Biochemist: The target is a MoaD/ThiS family protein from Chloroflexota: MRVTLFANFREHAGVKSFDLDLPACTTVQQAVEAIIQRYPALRRHWLNEAGEIHAHVHIFVNGEEYLTLPEAERTLLQPQDSLDFFPPVAGGQL

The starting nanobody, numbered sequentially along the chain like the target, is: QVQLQESGGGLVQAGGSLRLSCAASGSFRSIDSFDWDRQAPGKQRELVATISSHGIAYYADSVKGRFTISRDNAKNTVYLQMNSLKPEDTAVYYCNADIRVSSTVDRDYWGQGTQVTVSS

Backbone model:
Amino acid sequence: MRVTLFANFREHAGVKSFDLDLPACTTVQQAVEAIIQRYPALRRHWLNEAGEIHAHVHIFVNGEEYLTLPEAERTLLQPQDSLDFFPPVAGGQL
Amino acid sequence: QVQLQESGGGLVQAGGSLRLSCAASGSFRSIDSFDWDRQAPGKQRELVATISSHGIAYYADSVKGRFTISRDNAKNTVYLQMNSLKPEDTAVYYCNADIRVSSTVDRDYWGQGTQVTVSS
Repeated sequence: MRVTLFANFREHAGVKSFDLDLPACTTVQQAVEAIIQRYPALRRHWLNEAGEIHAHVHIFVNGEEYLTLPEAERTLLQPQDSLDFFPPVAGGQL
Repeated sequence: QVQLQESGGGLVQAGGSLRLSCAASGSFRSIDSFDWDRQAPGKQRELVATISSHGIAYYADSVKGRFTISRDNAKNTVYLQMNSLKPEDTAVYYCNADIRVSSTVDRDYWGQGTQVTVSS
């Protein structure tokens, strides 16, 4: 699958985009965790202490925000899917 | 061999509008994102707006509500509609693209920049 990071997430990870090769039946939550294993600096921006995705992190699956999907963070991903990660809408880049 | 070509800059009165364009040409597979950055004299380059391949946009606070980024994927072109321009918008505006050149290679490309000057 294709992952693209936006705004300050690029600076934290040191990369704009990359391929993520995960097994079949990978969820959005599992993809987030796999990305953090590859780019650990993202963890404190993306996950709370309980390992839940921060509500202010915007994740788009093929251009649709995951929280609008029926399964949200449990949404199953396909190898051809795209994930876009945006920081909070509240303002300019931090 | 990828090139970005900006156009649409110029001199405009405060309160006016301009539309910037940037076209990508050359050999590549896809464009993951386009950015518009700007650099005013004596200042650091700053992000103005960015847009994903799916059309999801993000704006700097200083331009939100006044500027609109859009892209035409068929033409590999990004636009910046700049309304309600202010003297502080005066800068060189740069197009930037994150481009997938091959199945394993991504590269970051910059245009030459286009001058925008807003007179009071």

Structural biologist: Every structure and binding outcome here is a computational prediction, not a measurement.

Biochemist: What happens to affinity when D32V and T50I enter the binder?

Structural biologist: Predicted affinity falls sharply, with no reliable binding arrangement. In CDR1, D32 normally forms a salt bridge with target R2 and a hydrogen bond with S17, neither of which valine's side chain can make. In CDR2, T50 rests against target F6. Either edit could be responsible.

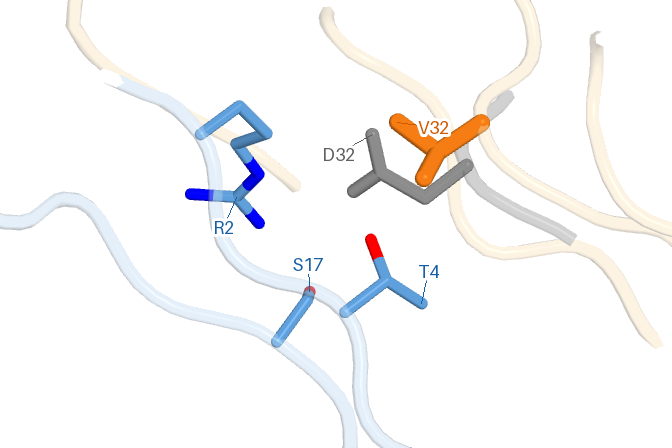
D32V near target R2, T4 and S17, with old side chains gray, new ones orange and target residues blue. Each close-up shows one of several predicted models, with close polar atoms joined by dashes; the discussion ignores those that don't recur across predictions.

Biochemist: Should I prioritize N96G, D98L and D106S?

Structural biologist: No particular reason; predicted binding is about unchanged, so we keep the starting design. These CDR3 edits remove hydrogen bonds to target K16 and S17, but L98 still touches K16, and S106 replaces a salt bridge to target R2 with a hydrogen bond.

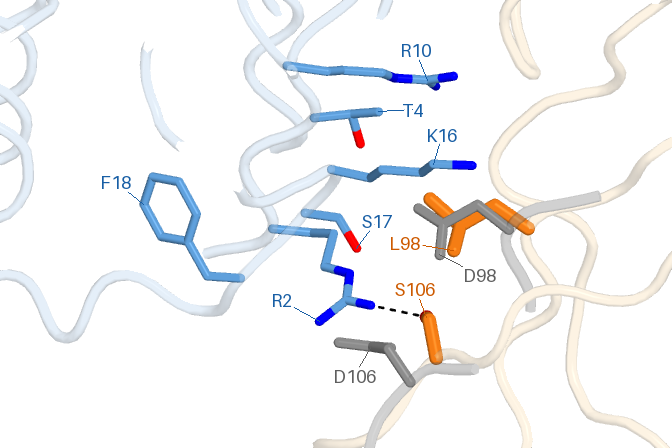
D98L and D106S near target R2, R10, K16 and S17.

Biochemist: Does the S53R, Y58L, R100W mutant bind more tightly?

Structural biologist: Yes, in the prediction, and it becomes the working design. L58 keeps target F86 and P87, trading A7 for V89 and A90. W100 lies against target R2 and D19, giving up a salt bridge to D19 but plausibly relieving repulsion from R2. Position 53 makes no lasting contact before or after.

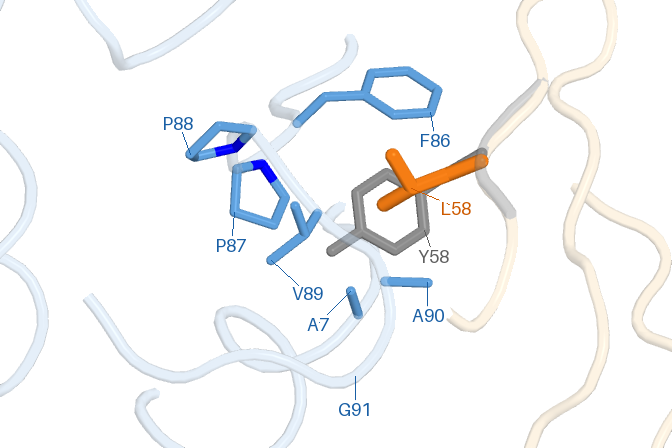
Y58L near target A7, F86, P87, V89 and A90.

Biochemist: Tell me plainly whether I51M with S52E helps or harms.

Structural biologist: It harms predicted binding greatly, leaving the placement uncertain. I51 only grazes target F6, while S52 sits against F6 and F86. A larger, charged glutamate probably suits those rings poorly, though methionine may contribute.

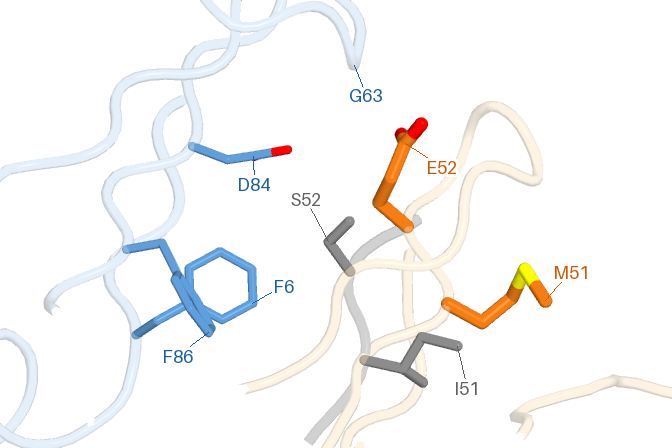
S52E and I51M near target F6, D84 and F86.

Biochemist: Against the working design, do T50W, I56M and T104D improve binding?

Structural biologist: No, predicted binding declines steeply, and no convincing complex emerges. T50 contacts target F6, I56 meets F60 and F86, and T104 skims R2. Tryptophan may crowd the aromatic patch, but that is unproven.

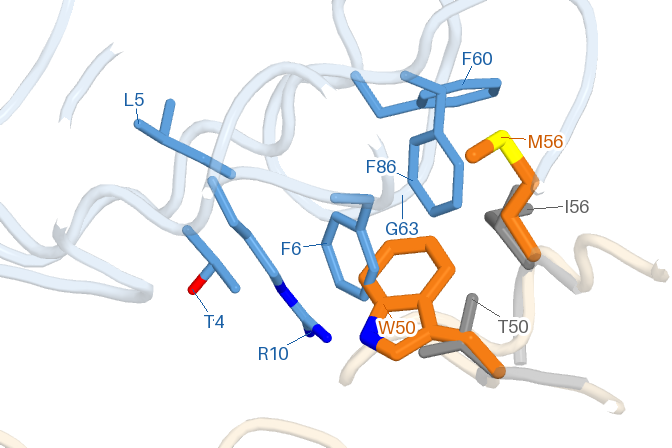
I56M and T50W, laid onto the earlier design's pose, near target F6, F60 and F86.

Biochemist: What happens to affinity with S33T, Y59F and D108T?

Structural biologist: Computed affinity plunges, and the model cannot settle on a placement. S33 touches target F6 and hydrogen-bonds to R10, perhaps leaving little room for another methyl. D108T removes the charge paired with target K16. Y59 only brushes target A90.

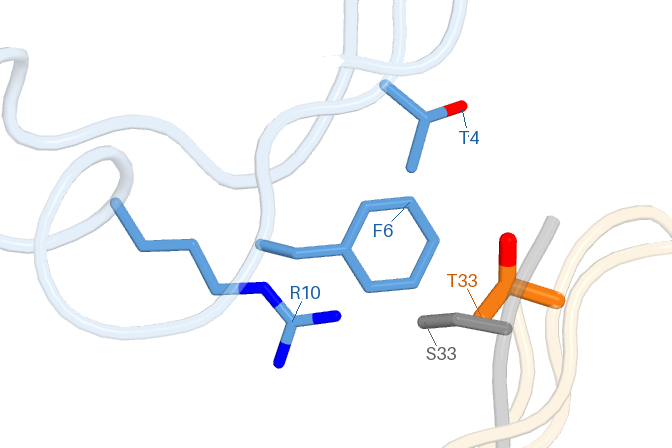
S33T near target T4, F6 and R10.

Biochemist: Should I prioritize D32Y with D106Y?

Structural biologist: No; predicted binding is far weaker, without a trustworthy arrangement. D106 has no stable contact in this working design, whereas D32 engages target R2 and S17. I suspect position 32, though either bulky ring could interfere.

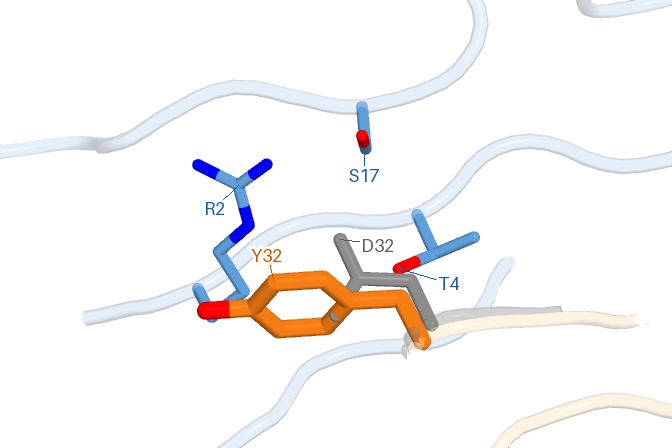
D32Y, laid onto the earlier design's pose, near target R2, T4 and S17.

Biochemist: Does the I31V, R107E mutant bind more tightly?

Structural biologist: Yes, it is predicted to, and both edits carry forward. Neither position holds a target contact before or after, so the effect seems indirect. Binder T104 and D106 gain backbone-to-backbone hydrogen bonds with target D19 and S17, as when strands pair, although L58 loses target P87 and V89.

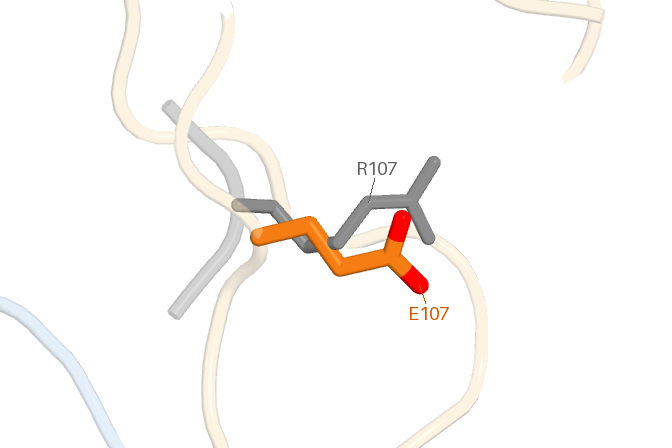
R107E, with no target residue close enough to draw.

Biochemist: Do R53D, G55W and L58I help or harm?

Structural biologist: They harm modelled binding severely, and the docking becomes uncertain. R53 in the working design hydrogen-bonds to target T4 and touches S82, and L58 meets F86. Aspartate shortens the reach, isoleucine changes the branching, and tryptophan may strain the loop at G55, which has no regular contact.

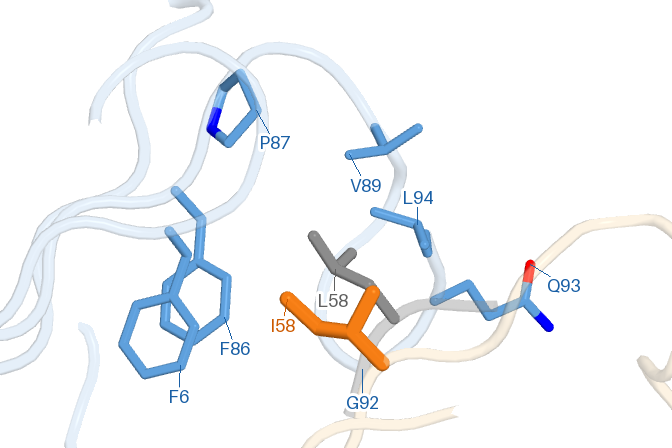
L58I near target F6, F86, P87 and V89.

Biochemist: Is binding improved with D35A and T104Y?

Structural biologist: No, predicted binding declines. Y104 retains the backbone bond to target D19 and also reaches R38, but A35 loses aspartate's salt bridges to target R10 and K16. That loss seems the likelier cause.

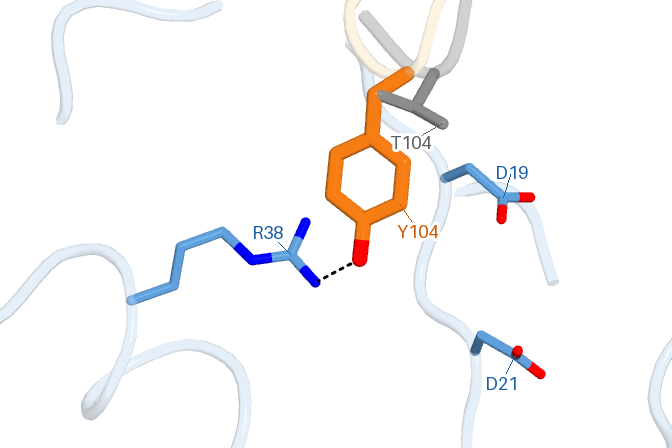
T104Y near target D19, D21 and R38.

Biochemist: What happens to affinity with R53F and L58F?

Structural biologist: Predicted affinity drops heavily. F53 loses arginine's contacts with target T4 and S82, while F58 keeps F86 and adds A90. The lost hydrogen bond may matter, or the ring at 58 may fit less well.

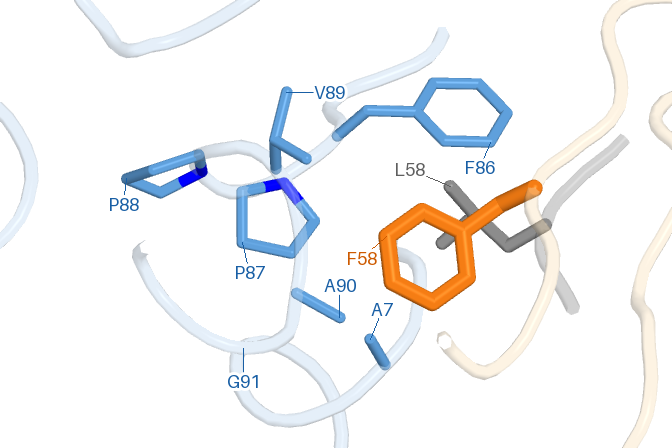
L58F near target F86, P87, V89 and A90.

Biochemist: Should I prioritize D32M, D35N and V105A?

Structural biologist: No; expected binding falls drastically, with no dependable complex. The first two edits neutralize the partners of target R2, R10 and K16, probably mattering more than trimming V105, which only skirts the target.

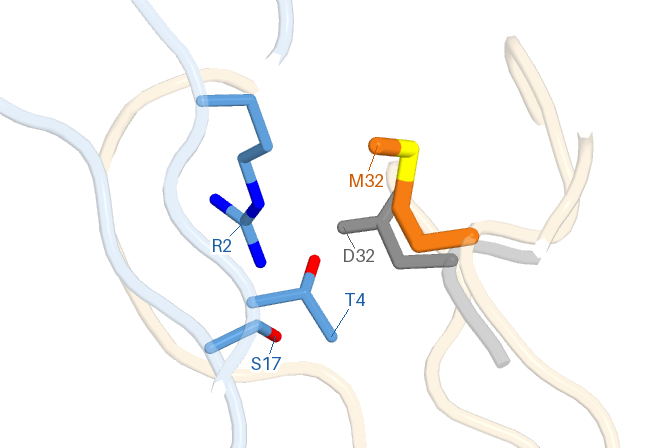
D32M near target R2, T4 and S17.

Biochemist: Does the W100Y, D106S mutant bind more tightly?

Structural biologist: No, predicted binding is essentially unchanged, so the working design stays. Y100 keeps target R2 and adds a hydrogen bond to D19. S106 gives up the salt bridge to R2 but preserves backbone pairing with target S17. Either aromatic seems acceptable at 100.

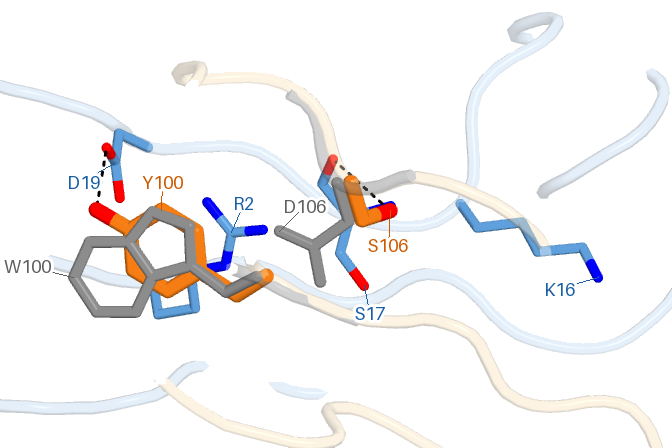
D106S and W100Y near target R2, S17 and D19.

Biochemist: Plainly, does reverting with L58Y and W100R help or harm?

Structural biologist: It harms predicted binding badly. Y58 regains target A7 and P87, and R100 regains its salt bridge to D19, but again puts positive charge beside R2. The binder shifts, losing the CDR3 backbone pairing. This supports L58 and W100 jointly, without separating them.

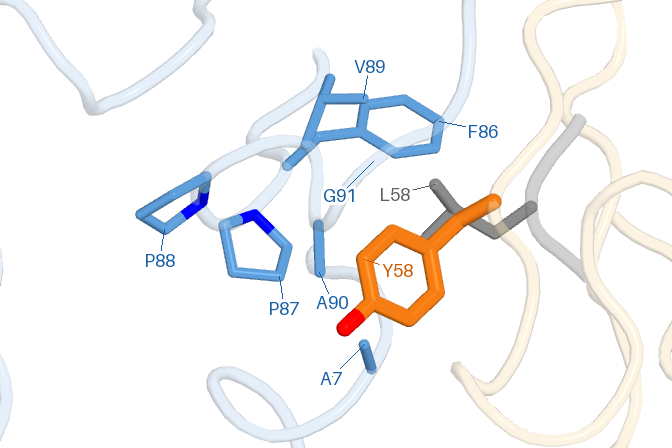
L58Y near target A7, F86 and P87.

Biochemist: Compared with the working design, do D32E, A57I and T104N improve binding?

Structural biologist: No, computed binding is much weaker. E32 keeps the charge yet loses the salt bridge to target R2, suggesting that length matters too. I57 loses a faint contact with target G92. The binder moves, and its backbone bonds from 104 and 106 to target D19 and S17 disappear.

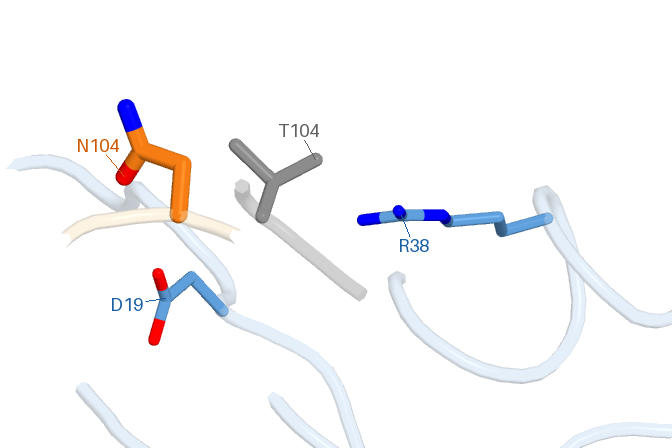
T104N near target D19 and R38.

Biochemist: What happens to affinity with R29D and D106S?

Structural biologist: Predicted affinity rises, making this the working design. Position 29 holds no contact either way, and S106 retains only a light touch on target S17. Binder D32 switches from target R2 to T4, L58 gains V89, and T104 releases D19. The contacts don't explain the gain well. D106S appeared in neutral mutants earlier, hinting at R29D without isolating it.

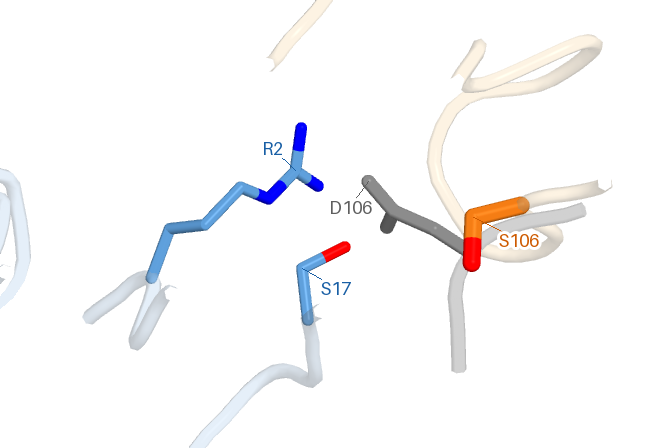
D106S near target R2 and S17.

Biochemist: Should I prioritize H54Y with L58Y?

Structural biologist: No, predicted binding falls. Y54 preserves histidine's contacts with target N62, G63 and S82, while Y58 gains A7 but loses L94. Binder D32 returns to target R2, and S103 loses its backbone bond there. Leucine may fit position 58 better, though Y54 could share the blame.

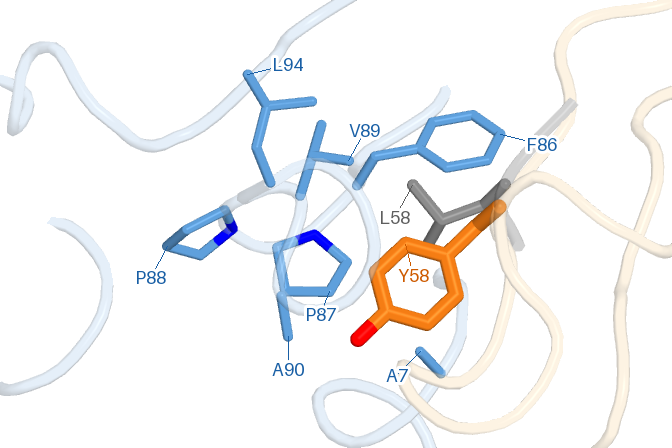
L58Y near target A7, F86, V89 and L94.

Biochemist: Which design is best overall?

Structural biologist: The one carrying R29D, I31V, S53R, Y58L, R100W, D106S and R107E. Its interface is confidently modelled, and its predicted binding far exceeds the starting design's.

Its sequence is: QVQLQESGGGLVQAGGSLRLSCAASGSFDSVDSFDWDRQAPGKQRELVATISRHGIALYADSVKGRFTISRDNAKNTVYLQMNSLKPEDTAVYYCNADIWVSSTVSEDYWGQGTQVTVSS

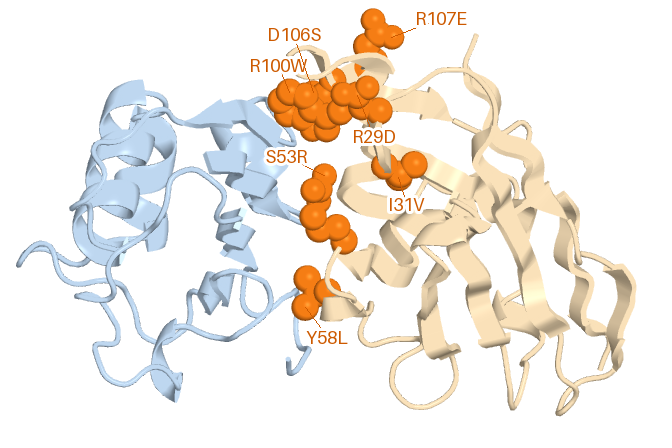
The final complex, with the target pale blue, the binder pale orange and changed side chains as orange spheres.

Biochemist: What does this target want from a binder?

Structural biologist: The predictions favor small residues at binder 33, 50 and 52 against target F6, and aliphatic I56 and L58 over the hydrophobic surface around target F86. Binder H54 meets target N62, G63 and S82. R53 stays, though it ends up near target R2's like charge.

Target R10 and K16 suit acidic partners, binder D35 and D108. They also favor aspartate at binder 32, beside target R2 and T4, and an aromatic at 100, along target R2 and D19. Binder 96, 98 and 106 appear more forgiving.

Avoid bulk or charge against target F6, replacing those aspartates, rings at binder 58, and arginine at 100. Since edits always came in groups, each single-position preference remains an inference.